# Nanobody substitutions against a Roseimicrobium PepSY domain-containing protein

Target, possibly one domain of the full protein: MIGTPWKSVFALVVAGLSLCSVAKAQELKLNECPPAVQSTIQSNGQGGTLTELKLVDRDGGTFYVAEIGLPENRDMKLYIAPDGTLVRSRKEIDFRETPAKVRSTVLSLMPAGSTVTDVDVDTTEGVTIYVVEFKVSEQLERKITMNAEGAVMSEHDKTRRSK

Starting nanobody: QVQLVESGGGLVQAGGSLRLSCAASERSIRYYSMGWFRQAPGKEREFVAAISWNGGSTDYADSVKGRFTISRDNNKNTISLQMNSLKPEDTAVYYCAAFDFPFPSRSPILFDHWGQGTQVTVSS

The site lay mostly on the target's strands, running from the R58–G60 turn, past V87 and R88, across the D122–I129 hairpin to M153–H156. The nanobody reached it mainly through CDR3. Numbering is sequential along each chain, rather than by an antibody scheme.

All structures and binding changes here were computed, and none was measured. Each design was built on the working design, meaning the best so far, and compared with it.

## CDR1 and the CDR3 aromatics

R30S likely made the nanobody neither a tighter nor a looser binder. In CDR1, R30 had no lasting contact with the target. S30 made a backbone hydrogen bond to target H156, while the binder's Y31 lost its contact with target S154. The two may have offset each other, and the start remained the working design.

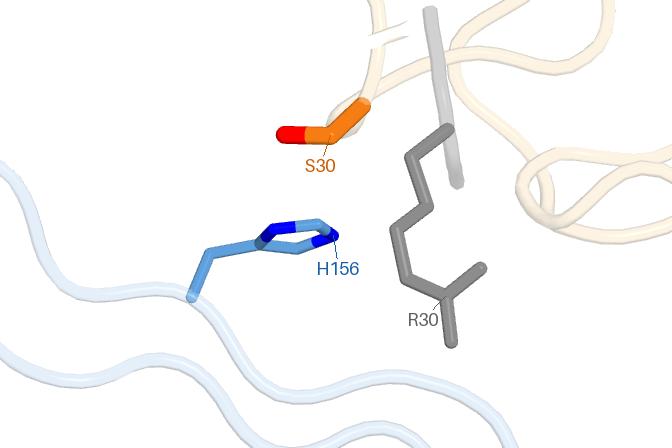
R30S beside target H156, with the old side chain gray, the new one orange and target residues blue. Each close-up shows one of several predicted models, with close polar atoms joined by dashes; only those that persist from model to model count as bonds in the text.

With F99N+F101S, predicted binding was greatly reduced. In CDR3, F99 had rested on target T124, and F101 had covered target D122, T124, V127 and I129. The variant could not be placed reliably. Small polar side chains presumably could not cover that partly hydrophobic surface, though the loss cannot be divided between the substitutions.

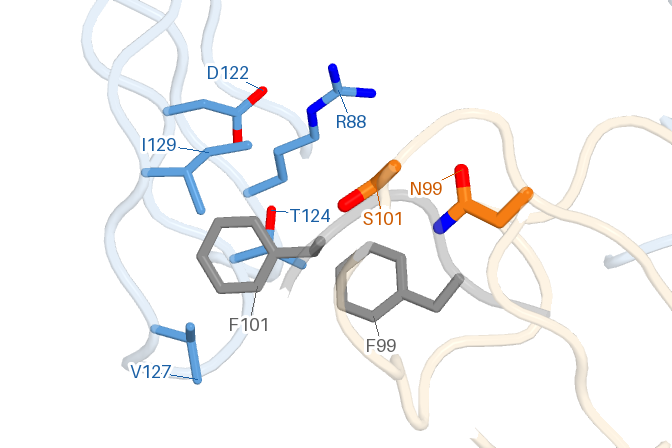
F99N+F101S with target R88, D122, T124, V127 and I129.

Y31L+L110I underperformed the working design in predicted binding. Y31 had lain against target S154 and E155, and CDR3's L110 against target V87, R88, T124 and E125. No dependable pose emerged. Losing the ring at 31 or moving the side-chain branch at 110 could each have spoiled the fit.

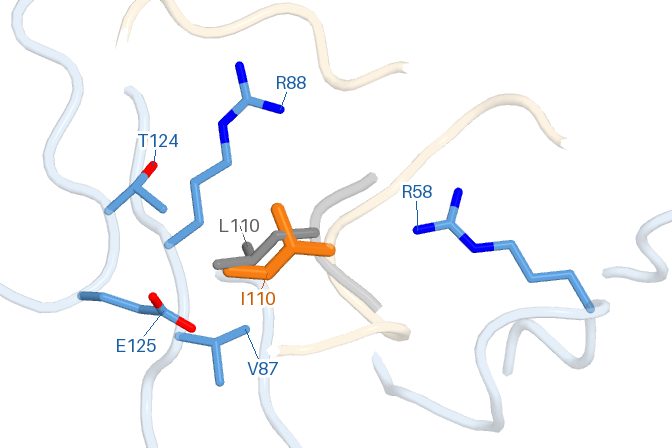
L110I with target R58, V87, R88, T124 and E125.

## CDR3 at target E125 and the R58–G60 turn

S105D was predicted to loosen the binder's hold sharply. CDR3's S105 had hydrogen-bonded to target E125, and the variant's pose was uncertain. The spot plausibly depended on a small, uncharged hydrogen-bond donor, whereas aspartate put an acid beside another acid.

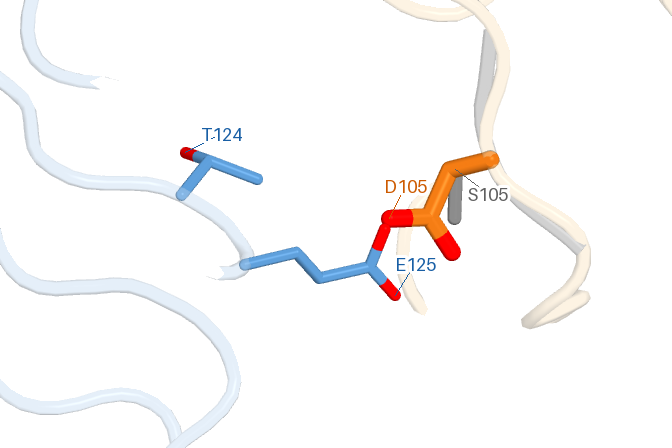
S105D, laid onto the earlier design's pose, with target T124 and E125.

For Y31F+P108I, we'd expect weaker binding than the working design's. F31 touched target S154 and H156 rather than S154 and E155. In CDR3, I108 kept the proline's contact with target G60 and added a backbone hydrogen bond to target R58.

The pose also moved. Framework R45 gained a salt bridge to target D59, but the binder's I109 lost its backbone bond to target G60 and its contact with A81, and L110 came off target E125. Removing proline may have reshaped the loop, although neither substitution was tested alone.

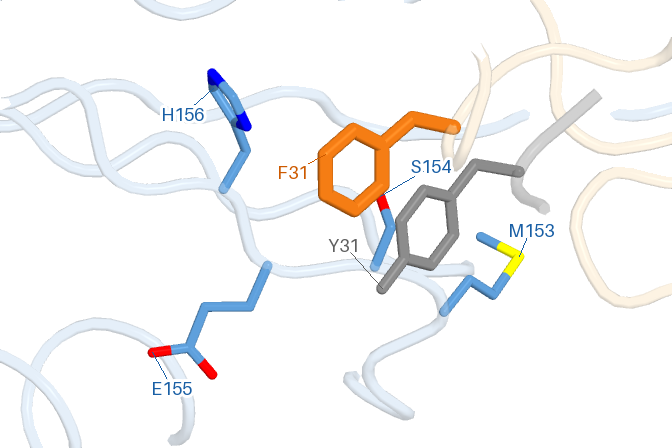
Y31F with target M153, S154, E155 and H156.

I109H likely made a far looser binder. At this CDR3 position, isoleucine had hydrogen-bonded through its backbone to target R58 and G60, with further contacts to G61, F63, A81 and V87. The histidine variant had no trustworthy placement. A flat, polar ring was probably a poor match for this largely nonpolar patch.

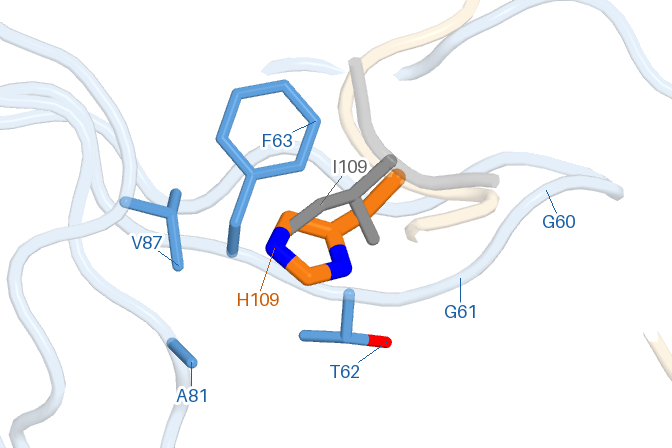
I109H with target G60, G61, T62, F63, A81 and V87.

With I109L, modelled binding was reduced. L109 kept the bond to target R58, stayed against G61, F63 and A81, and reached T62, but it lost V87 and the backbone bond to G60. Leucine is about as hydrophobic as isoleucine, so shape seemed to matter too. The start was still the working design.

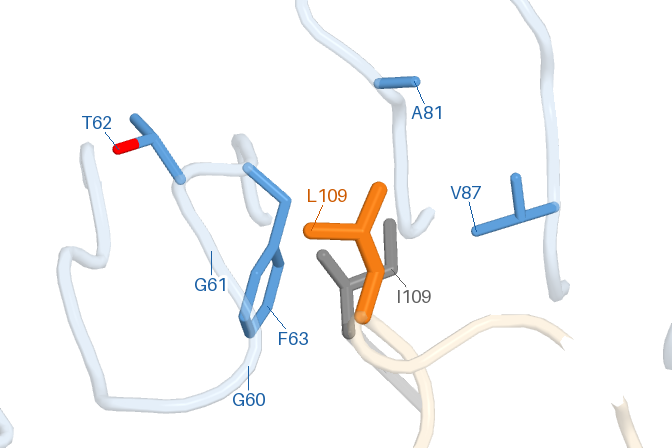
I109L with target G60, G61, T62, F63, A81 and V87.

S107N+F111Y outperformed the working design in the prediction. Both positions are in CDR3. S107 had only grazed target E125, and N107 grazed E125 and V87. Y111 kept the backbone hydrogen bond that F111 had made to target R58. These small differences did not explain the gain or show which substitution supplied it. The pair was carried forward.

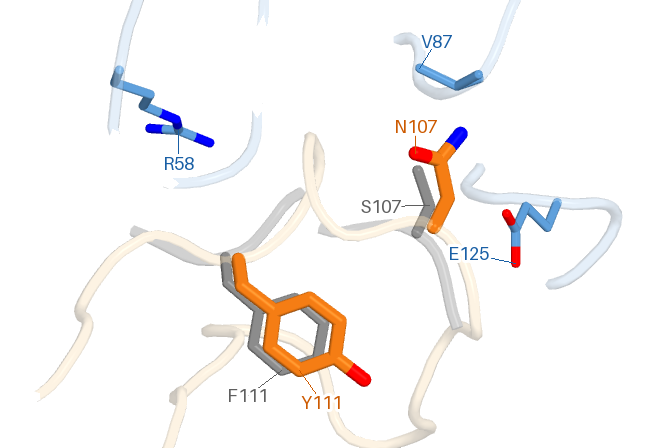
S107N+F111Y with target R58, V87 and E125.

## CDR1 at target S154 and H156

R30S+Y31D was expected to tighten the hold. Position 30 had no stable contact before or after. Y31 had simply leaned on target S154, whereas D31 hydrogen-bonded to S154 and H156, as suits a carboxylate facing a hydroxyl and an imidazole.

Elsewhere, CDR2's W53 gained contact with target T145 and CDR3's D100 formed a salt bridge to target R88, while the binder's I109 lost target G61 and V87. R30S alone had been neutral, which points toward Y31D, though that test was on an earlier background. Both joined the working design.

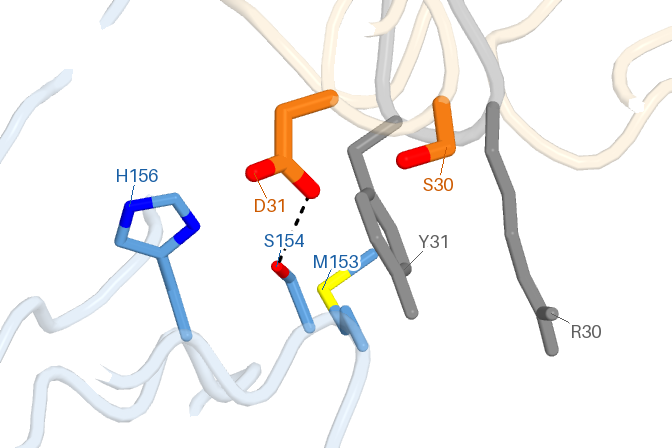
R30S+Y31D with target M153, S154 and H156.

## CDR3 across the D122–I129 hairpin and at target F63

For S105F, we'd expect binding to be weaker than the working design's. The serine's hydrogen bond to target E125 gave way to ring contacts with T124, E125 and V127. The binder's I109 regained target G61, but L110 lost target R88. The added surface apparently did not make up for the missing hydroxyl.

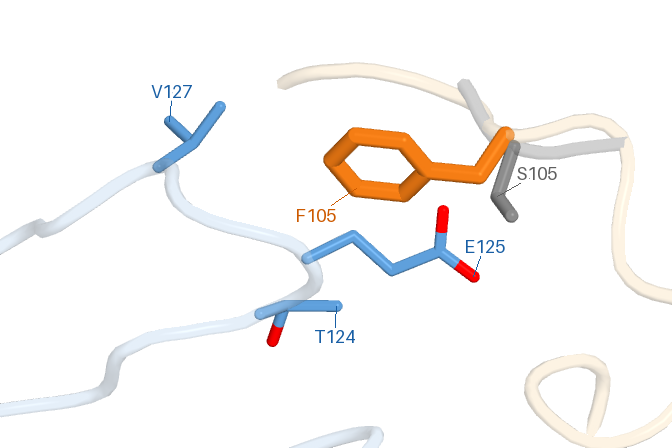
S105F with target T124, E125 and V127.

F101G likely made a looser binder. The ring had spanned target D122, T124, V127 and I129, and glycine kept no persistent contact. This isolated position 101 and suggested that covering the hairpin mattered, although glycine may also have made the loop more flexible.

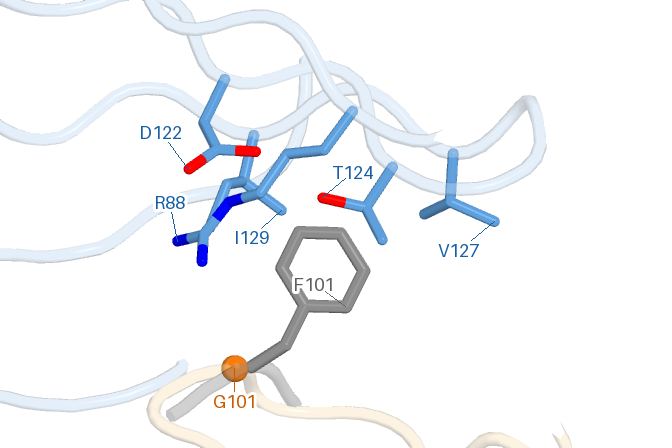
F101G with target R88, D122, T124, V127 and I129.

With I109L applied to the updated working design, binding was presumably reduced. I109 had touched target F63 and made backbone bonds to R58 and G60. L109 touched target G61, F63 and A81 but lost those bonds. Both leucine designs lacked the G60 bond, suggesting that isoleucine helped hold the backbone in position.

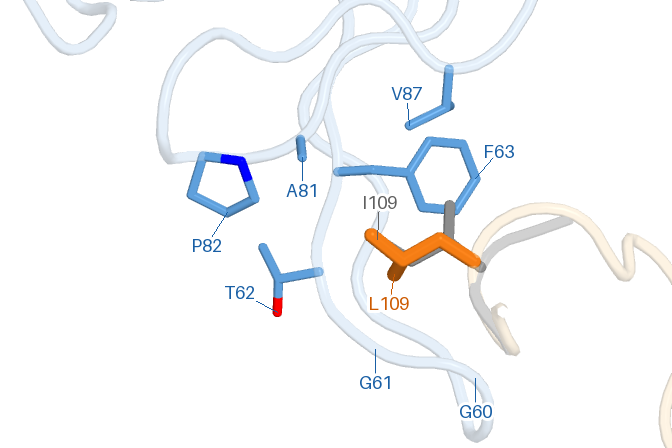
I109L with target G60, G61, T62, F63, A81, P82 and V87.

S105R fell far short of the working design in predicted binding. Arginine replaced the serine's hydrogen bond by lying against target E125 and forming a salt bridge with it. That looks favorable, so the contacts did not explain the loss. With aspartate, phenylalanine and arginine all faring worse, a need for something small and neutral fitted better than charge matching.

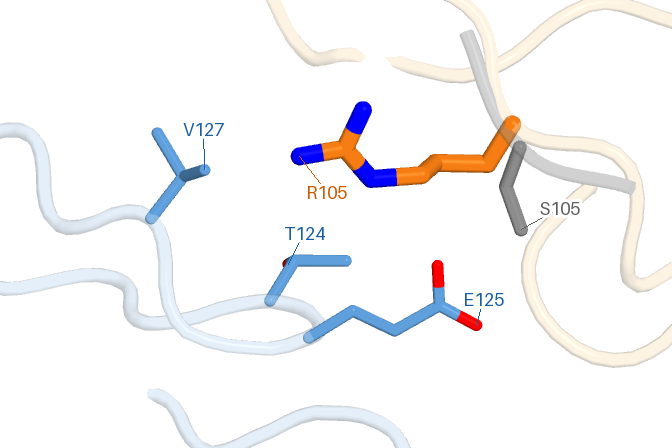
S105R with target T124, E125 and V127.

## CDR3 at target R58, M153 and neighboring surfaces

D112Q was predicted to tighten the hold. CDR3's D112 had formed a salt bridge with target R58, while Q112 only brushed R58 and R88. The contacts offered no reason for the gain, but the ion pair was evidently dispensable in the model. D112Q was carried forward.

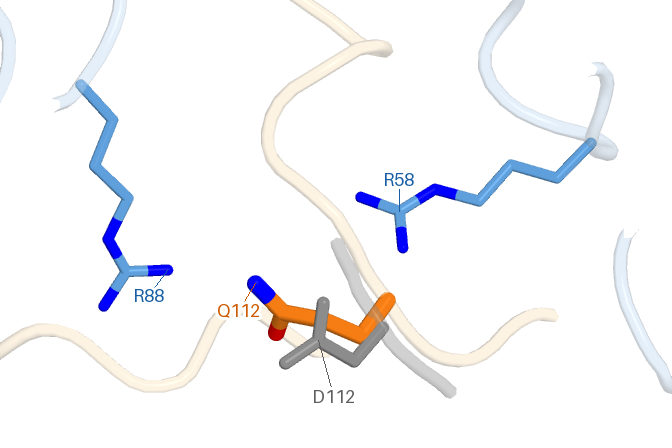
D112Q with target R58 and R88.

For F103V, we'd expect binding on par with the working design's. CDR3's F103 had rested on target V127 and M153, and valine just skimmed V127. The binder's D100 gained a salt bridge to target R90. Either that compensated or the ring had contributed little. The working design kept F103.

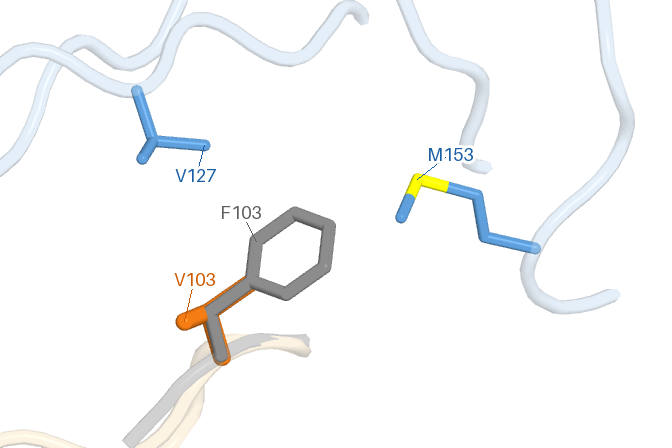
F103V with target V127 and M153.

S105A+I109V likely made a looser binder. A105 could not hydrogen-bond to target E125 and hardly reached it. V109, branched near the backbone like isoleucine, kept the bonds to target R58 and G60 and the F63 contact, while trading A81 for G61. The binder's D100 again paired with target R90. The missing hydroxyl fitted the other results at 105, but the smaller valine could also have been responsible, and neither was kept.

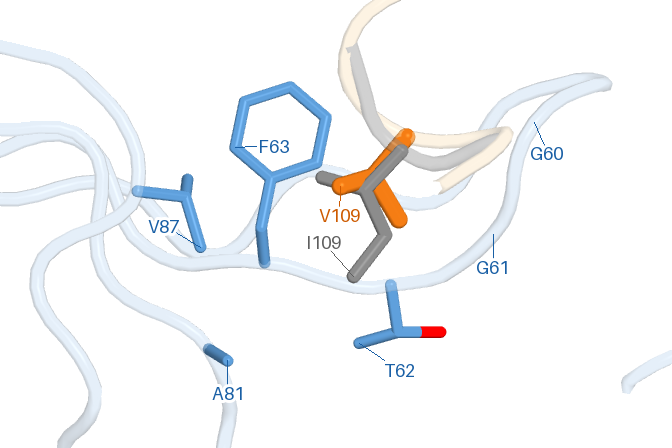
I109V with target G60, G61, T62, F63, A81 and V87.

## The whole interface

The best design overall carried R30S+Y31D+S107N+F111Y+D112Q. It was predicted to bind far better than the start, with a confidently modelled interface.

Final nanobody: QVQLVESGGGLVQAGGSLRLSCAASERSISDYSMGWFRQAPGKEREFVAAISWNGGSTDYADSVKGRFTISRDNNKNTISLQMNSLKPEDTAVYYCAAFDFPFPSRNPILYQHWGQGTQVTVSS

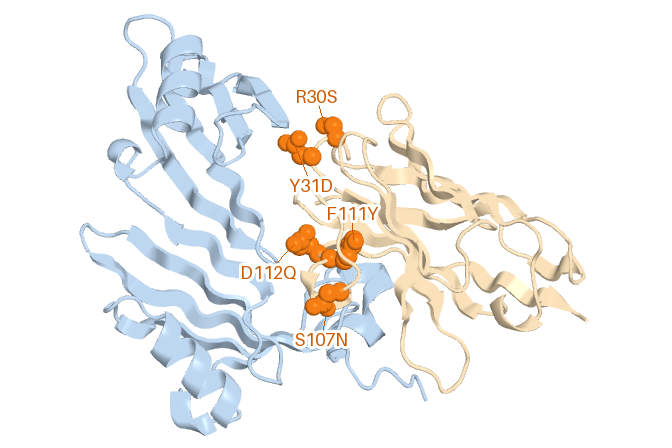
The final complex, with the target pale blue, the binder pale orange and side chains that differ from the start as orange spheres.

The predictions favored a CDR3 with a large hydrophobic ring at 101 over target T124, V127 and I129, a serine at 105 facing target E125, and an isoleucine at 109 against target F63, with its backbone bonded to R58 and G60. In CDR1 they favored aspartate at 31, alongside S30, facing target S154 and H156. They also preferred neutral glutamine to aspartate at 112, and N107 with Y111 as a pair.

The binder's F99, P108 and L110 were changed only in pairs that lowered predicted binding, so keeping them is the cautious choice. R45, W53, P102 and W114 touched the target but were never varied, while positions 30 and 103 each tolerated a smaller residue. The predictions argued against stripping the ring from 101, putting charge or bulk at 105, and using histidine or leucine at 109, even when a replacement added contacts.